Designing a minibinder against ribosomal RNA small subunit methyltransferase G

The surface this binder covers is made mostly of loops and strands, with a helix at one edge. A small nonpolar patch of proline, alanine and phenylalanine lies among exposed backbone groups, acidic side chains and arginines. It belongs to ribosomal RNA small subunit methyltransferase G from Actinomycetota.

The target sequence, which may be one domain of the protein: MAVSHSAALSCCRPPDTVSRETALLPSAAFHVKRDPLQQFLDVITDASQRLVADKSPAALAGHVTDARNSLPLLVGETGPLIDVGTGAGFPGVPLLLDRPELSGVLLDSRARRCEHLQEVVDRCDLHDRVEVVNLRVEEYAHGAGREAFGIAVARALAPPPVAIEFCLPLLRRGGVFVIHAGAVDADQLEQAAQALAGTVEQIVPVAGFSQRSQVVIRKQGPTPAQYPRRANAIAREPLVRPAD

The starting design, a helical minibinder of 94 residues: GELSLEEELAFLAFTFLIRARGLERRAAGAGSEEERRELRDRLPRLAEAFRILAELIARGEMSGEQAQRELSAFARALADGITVEEFRRRLERQ

Structure prediction before any mutation:
Amino acid sequence: MAVSHSAALSCCRPPDTVSRETALLPSAAFHVKRDPLQQFLDVITDASQRLVADKSPAALAGHVTDARNSLPLLVGETGPLIDVGTGAGFPGVPLLLDRPELSGVLLDSRARRCEHLQEVVDRCDLHDRVEVVNLRVEEYAHGAGREAFGIAVARALAPPPVAIEFCLPLLRRGGVFVIHAGAVDADQLEQAAQALAGTVEQIVPVAGFSQRSQVVIRKQGPTPAQYPRRANAIAREPLVRPAD
Amino acid sequence: GELSLEEELAFLAFTFLIRARGLERRAAGAGSEEERRELRDRLPRLAEAFRILAELIARGEMSGEQAQRELSAFARALADGITVEEFRRRLERQ
């Protein structure tokens, strides 16, 4: 039987003496008592990059609440989870922290975002179950990520029909895509989902916000080989056209 | 839709690989040789749990979905020192 010698990972462990940095003090070899969610928010706040428009505690708490609105929609769903275009780490990081049994991927095409995400993964003790992947989604979905996930999430990635084209190819059959979206057109979502071998399972308005919804799409069959198309092709000829 | 046996095994392998690469990355960043060794010692146990679950899927005794849950549960328990023998006993009680 192996017993962990990780010495609390840090650095640091410790001394039995209370360090002044646990009043705010050094975590390193010490048992820092901050929770992983607060660590995540601290990484965002302290970053030199502009990861979110508003770093105030209230705005960050809002992003966490928004992410957690998906938790009831994911009951009974198995991973691995992918957050597509995760940016600062929303919604994926709060979800992965709240579902510690899940493995996951944080995907962003921008190298500097992925540097930030790697720091989040390290600081939040996610490094043994969460990978950061620096690729475009269409590239990942034609490679290692194709139909590899049980759960896909995205926020502000693209208009919903475009997000469906990016994300459903990442799902195995029976997987779910939860998109955080503004106002939605249910018929257009169903048309896009069906083209990608899925169906709209649920559209849930966000309480208190008439123009915010979460859309749940179930993957029902194999992804047609042409999808996802390159981003510029999708932008020029989306799967769903406006009605006359 | 239904997954083929090959698809279920590949899906379980993908989950295993995420976790295995995570352990290796964490070990590479470890602050002491003792910590590094402990983290790397988890990997053979995770791999054996994967093989056990893959065999159960191949025999039709476990679904791919159930195997995903069991691999994740074992991985969480690795930090607490779970042995492969203890894992087998847990599976037999189910």
């Amino acid at each position: 039987m192996a017993v962990s010698h990780s010495a609390a990972l840090s650095c640091c462990r410790p001394p039995d003496t209370v360090s002044r940095e646990t009043a705010l003090l050094p975590s390193a070899a010490f048992h820092v008592k901050r929770d992983p969610l607060q660590q995540f928010l601290d990484v965002i706040t302290d970053a030199s990059q502009r990861l979110v428009a508003d770093k105030s505690p209230a705005a960050l708490a809002g992003h966490v609440t928004d992410a957690r609105n998906s938790l009831p929609l994911l009951v009974g769903e198995t991973g691995p989870l992918i957050d597509v275009g995760t940016g600062a780490g929303f919604p994926g990081v709060p979800l992965l922290l709240d579902r510690p049994e899940l493995s996951g991927v944080l995907l962003d095409s921008r190298a500097r975002r992925c540097e930030h995400l790697q720091e989040v993964v390290d600081r939040c003790d996610l490094h043994d179950r969460v990978e950061v992947v620096n690729l475009r989604v269409e590239e990942y979905a034609h490679g290692a990520g194709r139909e590899a996930f049980g759960i896909a999430v995205a926020r502000a990635l693209a208009p919903p029909p475009v997000a469906i084209e990016f994300c459903l190819p990442l799902l195995r059959r029976g997987g779910v895509f939860v998109i955080h979206a503004g106002a939605v057109d249910a018929d257009q979502l169903e048309q896009a989902a069906q083209a990608l071998a899925g169906t709209v399972e649920q559209i849930v308005p966000v309480a208190g916000f008439s123009q915010r919804s979460q859309v749940v799409i179930r993957k029902q069959g194999p992804t047609p080989a042409q999808y996802p198309r390159r981003a510029n092709a999708i932008a020029r000829e989306p799967l769903v056209r406006p009605a006359d | 839709g239904e997954l083929s046996l090959e698809e279920e095994l590949a899906f379980l392998a993908f989950t295993f690989l995420i976790r295995a690469r995570g352990l290796e990355r964490r070990a590479a960043g470890a602050g002491s040789e003792e910590e590094r060794r402990e983290l790397r010692d988890r990997l053979p146990r995770l791999a054996e749990a994967f093989r056990i679950l893959a065999e159960l899927i191949a025999r039709g005794e476990m679904s791919g979905e159930q195997a995903q849950r069991e691999l994740s549960a074992f991985a969480r328990a690795l930090a607490d020192g779970i042995t492969v023998e203890e894992f087998r006993r847990r599976l037999e009680r189910q």

Every structure and binding outcome here is a computed prediction, with no measurement behind it. Each round makes substitutions in the working design, meaning the best binder found so far.

Problem: Round 1 makes G1S, L3F and S72N. Binder G1 grazes target R173 and Q220, its loop neighbor L3 rests against target R172 and R173, and S72 in helix 3 hydrogen-bonds to the backbone of target E101. What do these larger residues do?

Solution: The set is predicted to improve binding and becomes the working design. S1 has no steady contact, F3 lies against target R173, and N72 keeps the backbone bond, although binder F11 and I18 lose some packing. An aromatic ring may suit the flat end of an arginine, but no single substitution can be credited.

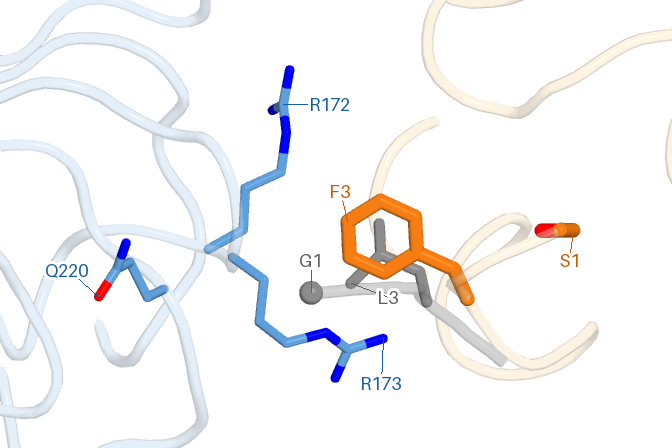
L3F and G1S beside target R172, R173 and Q220, with old side chains in gray, new ones in orange and target residues in blue. Throughout, dashed lines are the polar contacts of just the one model drawn; the discussion ignores those that don't recur across predictions.

Problem: Round 2 combines F3W, I18W and E65H. Binder F3 touches target R173, I18 in helix 1 meets target S103 and R129, and E65 in helix 3 lies on target T78. How does the combination fare?

Solution: It is expected to reduce affinity sharply, and the binder can no longer be placed reliably. Tryptophan may be too bulky for the space around position 18, though the other substitutions could also be responsible.

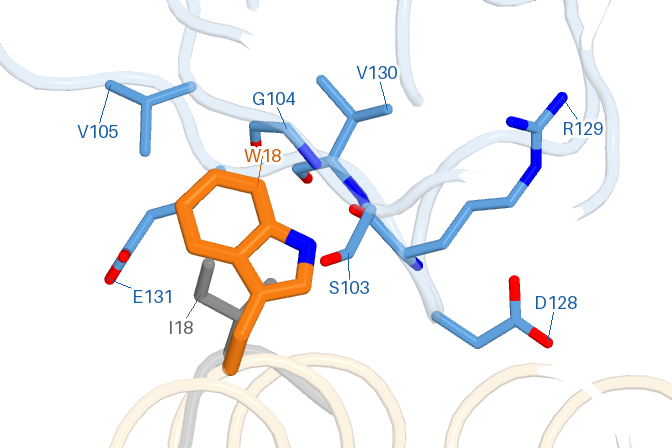
I18W, overlaid on the earlier pose, near target S103, V105, R129 and E131.

Problem: Round 3 tries R19H, E65H and N72L. Binder R19 in helix 1 leans on target R129, E65 touches target T78, and N72 bonds to the backbone of target E101. What follows?

Solution: Together they are predicted to be very damaging, and no dependable complex emerges. Leucine's side chain cannot hydrogen-bond, and histidine lacks arginine's reach, so there are several plausible causes.

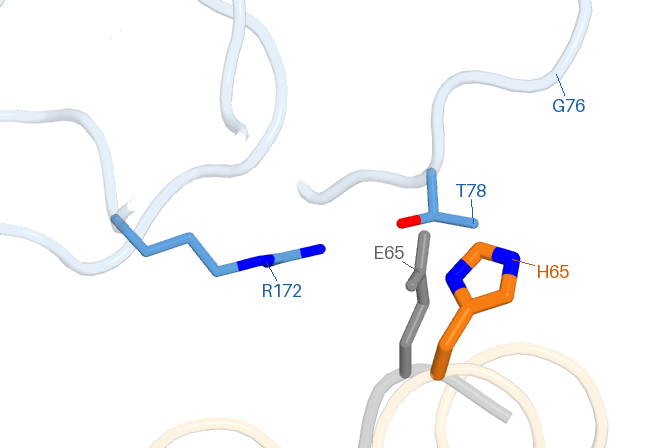
E65H, overlaid on the earlier pose, near target G76, T78 and R172.

Problem: Round 4 makes P44E in binder helix 2, where the proline has no lasting contact with the target. Does it matter?

Solution: P44E is predicted to be advantageous and is carried forward. The glutamate also stays off the target, but binder R26 gains a hydrogen bond to target H127, and binder Q68 engages target T78 and the backbone of G79. Removing a proline may steady the helix, an indirect effect that the contacts cannot establish.

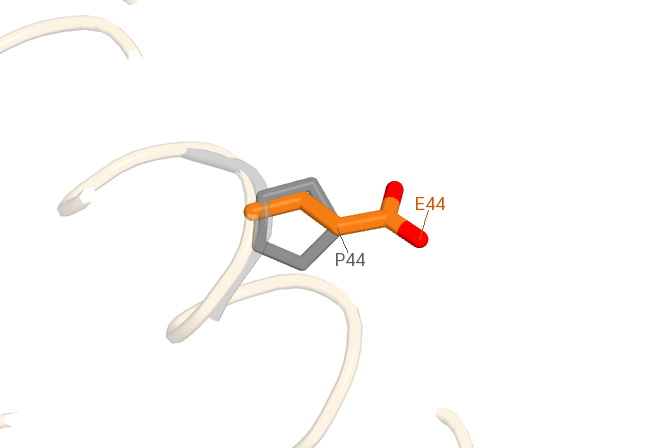
P44E, with no target residue near enough to draw.

Problem: Round 5 makes F14L in helix 1. Binder F14 sits on the nonpolar patch of target P80, A148 and F149. How does leucine compare?

Solution: It is predicted to impair binding severely, leaving the binder's placement uncertain. Leucine is also nonpolar, so the patch probably calls for the size or flat shape of the ring.

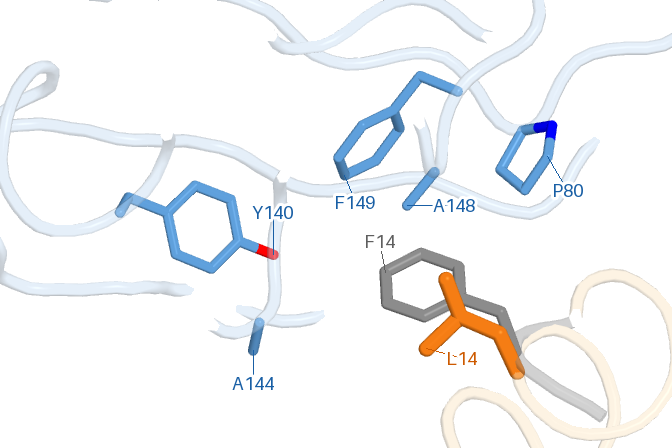
F14L, overlaid on the earlier pose, near target P80, A148 and F149.

Problem: Round 6 pairs F11G with G22A in helix 1. Binder F11 covers target G79, P80 and R172, while G22 just brushes target H127 and D128. What comes of shrinking one and enlarging the other?

Solution: The pair is expected to reduce affinity greatly. A22 reaches target D128, but G11 holds no steady contact, the binder shifts, and its R26 loses the hydrogen bond to target H127. Glycine may both leave a gap and loosen the helix.

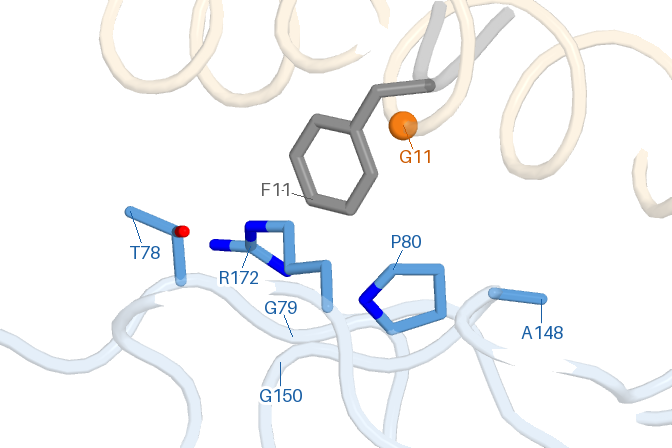
F11G near target G79, P80 and R172.

Problem: Round 7 brings R19T, E65M and R69L. Binder R19 contacts target R129, E65 contacts target T78, and R69 in helix 3 skims target G76 and T78. What happens when all three become uncharged?

Solution: The change is predicted to be highly damaging, with no trustworthy binding arrangement. Threonine is short and less comfortable in a helix than arginine, which may contribute, but its effect is not isolated.

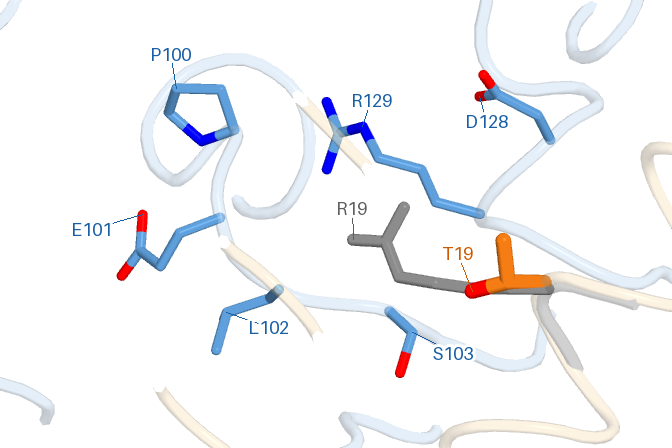
R19T, overlaid on the earlier pose, near target E101, S103 and R129.

Problem: Round 8 makes F11G alone, removing the ring that lies over target G79, P80 and R172. What is its own effect?

Solution: It is predicted to impair binding, though less than the pair in round 6. Position 11 loses its contacts, and binder Q68 loses its bond to the backbone of target G79. A side chain seems useful here, and G22A evidently offers no rescue alongside this glycine.

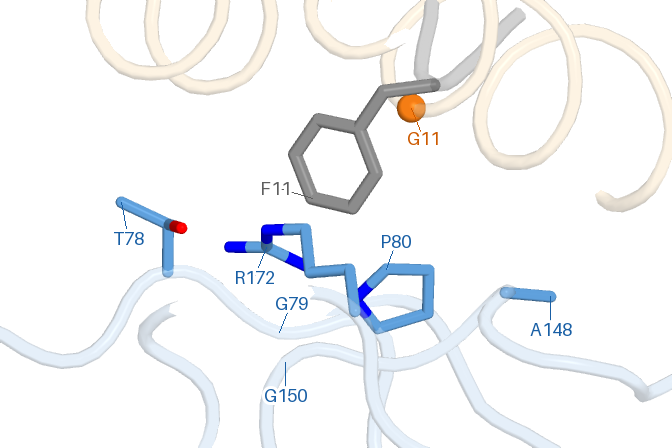
F11G near target T78, G79, P80 and R172.

Problem: Round 9 tries R19K and N72R. Binder R19 rests on target R129, and N72 touches target E101 and bonds to its backbone. How do these positively charged replacements perform?

Solution: They are expected to reduce affinity by a wide margin. The binder adopts a different pose, with K19 grazing target A243 and R72 finding no steady partner. Positive charge near an acidic residue apparently does not guarantee a fit, though either substitution could be at fault.

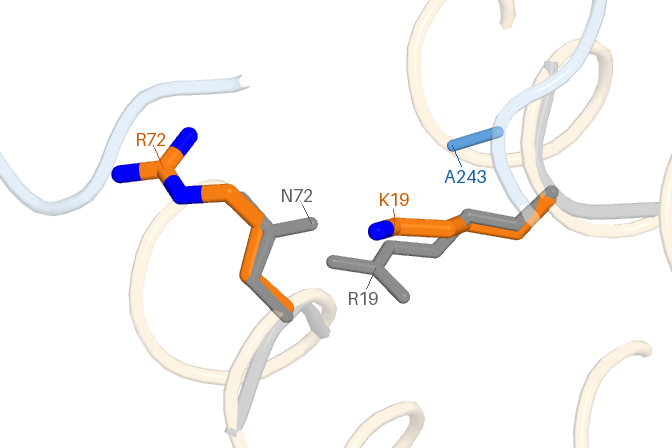
R19K and N72R with target A243, the earlier binder overlaid on the variant's pose.

Problem: Round 10 makes F11Q and Q68L. Binder F11 covers target G79, P80 and R172, and Q68 in helix 3 hydrogen-bonds to the backbone of target T78 and G79. What does trading polar and nonpolar character do?

Solution: The pair is predicted to be tolerated, with no clear gain, so the working design stays. Q11 still lies against target R172, while L68 makes only glancing contact. Binder R19 gains a bond to the backbone of target E101 as N72 loses its own, so gains and losses may cancel.

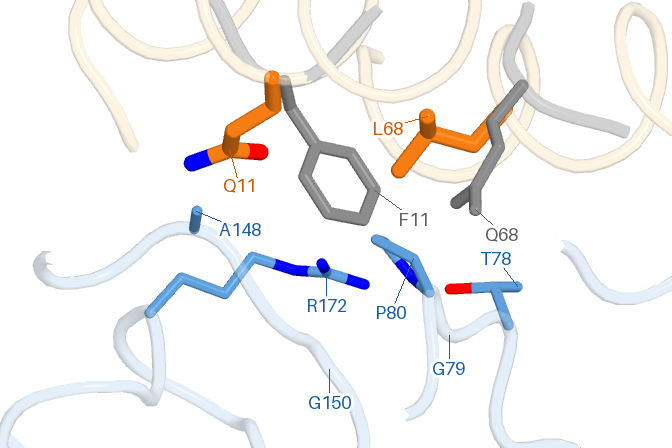
Q68L and F11Q near target T78, G79, P80 and R172.

Problem: Round 11 pairs F11R with G22A. Binder F11 again starts on target G79, P80 and R172, and G22 lightly touches target H127 and D128. What is the result?

Solution: The pair is expected to enhance affinity, and both substitutions enter the working design. R11 hydrogen-bonds to target T78 and lies against R172 despite their like charges, and A22 meets target D128. The pose shifts: binder I18 reaches target V105, R19 bonds to the backbone of target E101, and R21 presses on target E131, while F14 leaves target P80 and F149. Arginine's long stem and polar tip may suit this loop surface, but neither substitution is tested alone.

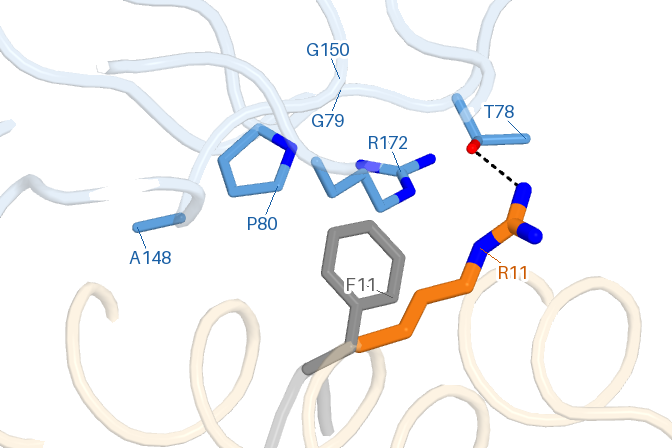
F11R near target T78, P80 and R172.

Problem: Round 12 makes F14L in this new setting, where binder F14 rests only on target A148. Does the answer change?

Solution: F14L is again predicted to be very damaging, and no reliable pose is found. The ring seems to matter more than its sparse contacts suggest, perhaps by filling space or supporting the binder's own fold.

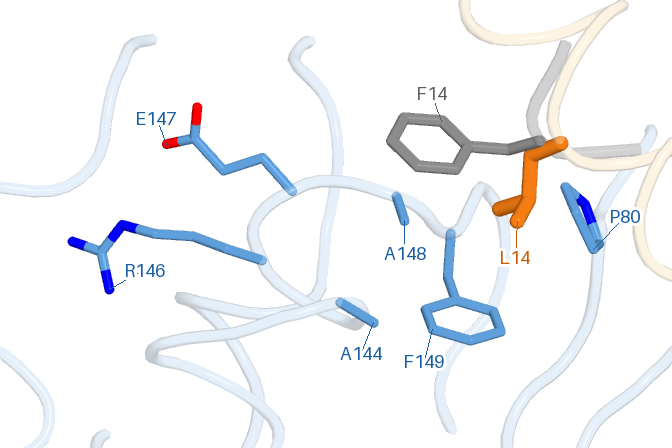
F14L near target P80, A148 and F149.

Problem: Round 13 makes E7I in helix 1, where binder E7 forms a salt bridge with target R173. How does a nonpolar residue do here?

Solution: It is predicted to impair binding greatly, and the complex becomes uncertain. Isoleucine cannot pair with the arginine's charge, which suggests that the salt bridge anchors this end of the helix.

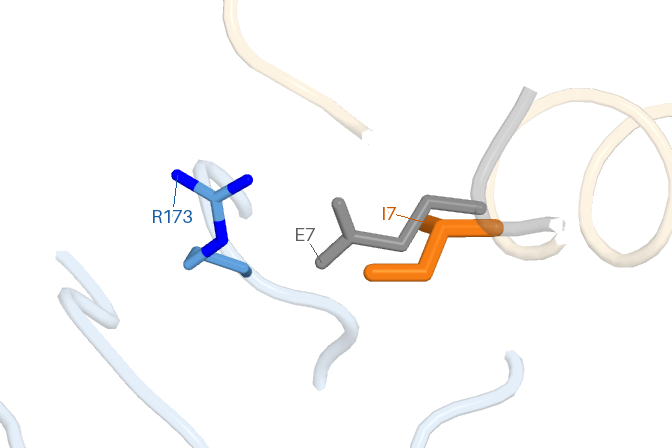
E7I, overlaid on the earlier pose, beside target R173.

Problem: Round 14 makes R19Y. Binder R19 bonds to the backbone of target E101 and lies along target S103 and R129. What does tyrosine offer?

Solution: The substitution is expected to reduce affinity substantially. Y19 keeps the contacts with S103 and R129 but lacks the backbone bond. Elsewhere, binder F14 regains target P80 and F149 while I18 leaves target V105. Packing alone seems insufficient at position 19, where arginine's reach and hydrogen bonding probably count.

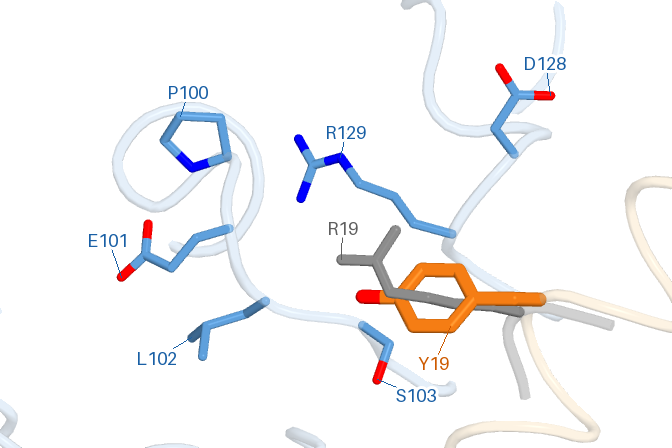
R19Y near target E101, S103 and R129.

Problem: Round 15 combines L9R, R11G and F14L in helix 1. Binder L9 has no steady target contact, R11 engages target T78 and R172, and F14 touches target A148. How do they act together?

Solution: The trio is predicted to be severely damaging and yields no convincing pose. That agrees with earlier results for glycine at 11 and leucine at 14, and leaves the effect of L9R unknown.

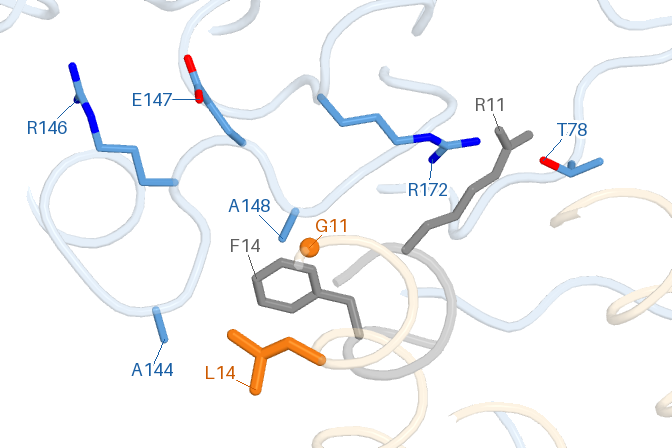
F14L and R11G, overlaid on the earlier pose, near target T78, A148 and R172.

Problem: Round 16 makes R42E in helix 2, where binder R42 forms a salt bridge with target D128. What does reversing the charge do?

Solution: The reversal is predicted to impair binding heavily. E42 has no lasting target contact, and binder I18, R19 and R21 lose contacts too, although R25 gains a salt bridge to target E131. Repulsion from D128 plausibly disturbs this side of the interface.

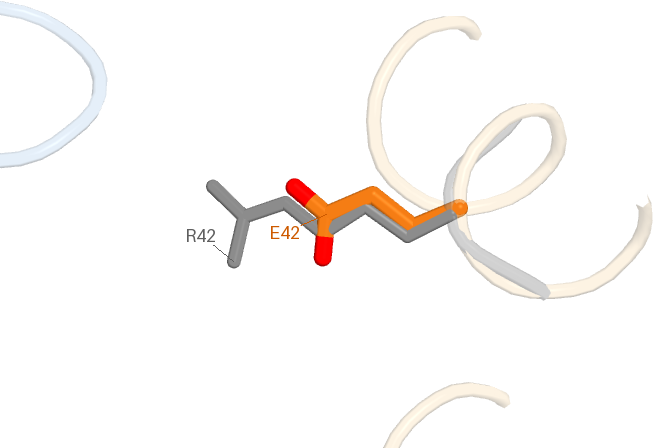
R42E, with the earlier binder overlaid on the variant's pose and no target residue near enough to draw.

Problem: Round 17 makes R26W in helix 1. Binder R26 lies against target H127 and D128, hydrogen-bonding to the first and forming a salt bridge with the second. How does a broad ring compare?

Solution: Tryptophan is expected to reduce affinity steeply, and the binder has no well-defined placement. The likely causes are the lost charge pairing and a rigid ring that fits this polar loop poorly.

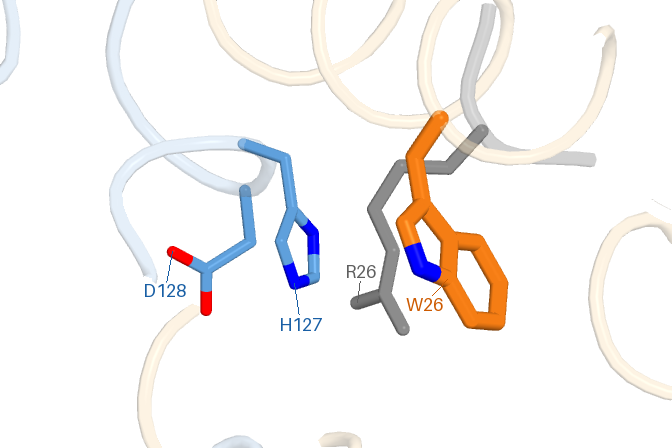
R26W beside target H127 and D128.

Problem: Round 18 makes Q68E. Binder Q68 rests on target T78 and hydrogen-bonds to it and to the backbone of T78 and G79. What changes when the amide becomes an acid?

Solution: Q68E is predicted to leave binding about the same and is not adopted. E68 keeps its packing and side-chain bond with target T78, loses the backbone bonds and forms a salt bridge with target R172, which may compensate.

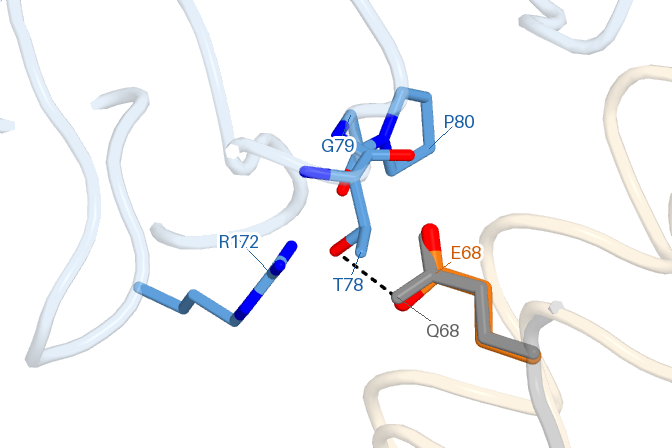
Q68E near target T78, G79, P80 and R172.

The best design overall comes from round 11. It carries G1S, L3F, F11R, G22A, P44E and S72N, has a confidently modelled interface, and is predicted to bind far better than the start.

Its sequence: SEFSLEEELARLAFTFLIRARALERRAAGAGSEEERRELRDRLERLAEAFRILAELIARGEMSGEQAQRELNAFARALADGITVEEFRRRLERQ

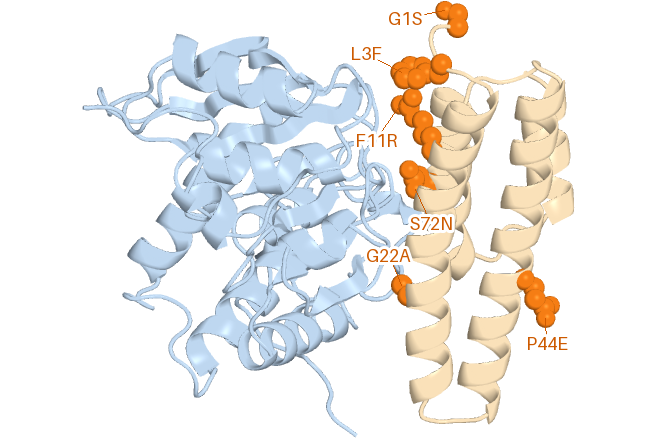
The whole final complex, with the target in pale blue, the binder in pale orange and side chains that differ from the start as orange spheres.

The predictions favor a binder that lays helix 1 across this surface and matches the charges at either end. Single substitutions give the clearest support for acidic E7 facing target R173, aromatic F14 near target A148, R19 reaching the backbone of target E101, and positively charged R26 and R42 beside target D128.

The target loop around T78 appears more accommodating. Binder position 68 accepts glutamine or glutamate, and position 11 favors a substantial side chain, with arginine doing best in company with A22. F3 against target R173 and N72 against target E101 are favored only as part of a group, while away from the interface glutamate is preferred to proline at 44.

The predictions argue against glycine at binder position 11, leucine at 14, replacing the arginine at 19, and removing or reversing the charges that face target R173 and D128.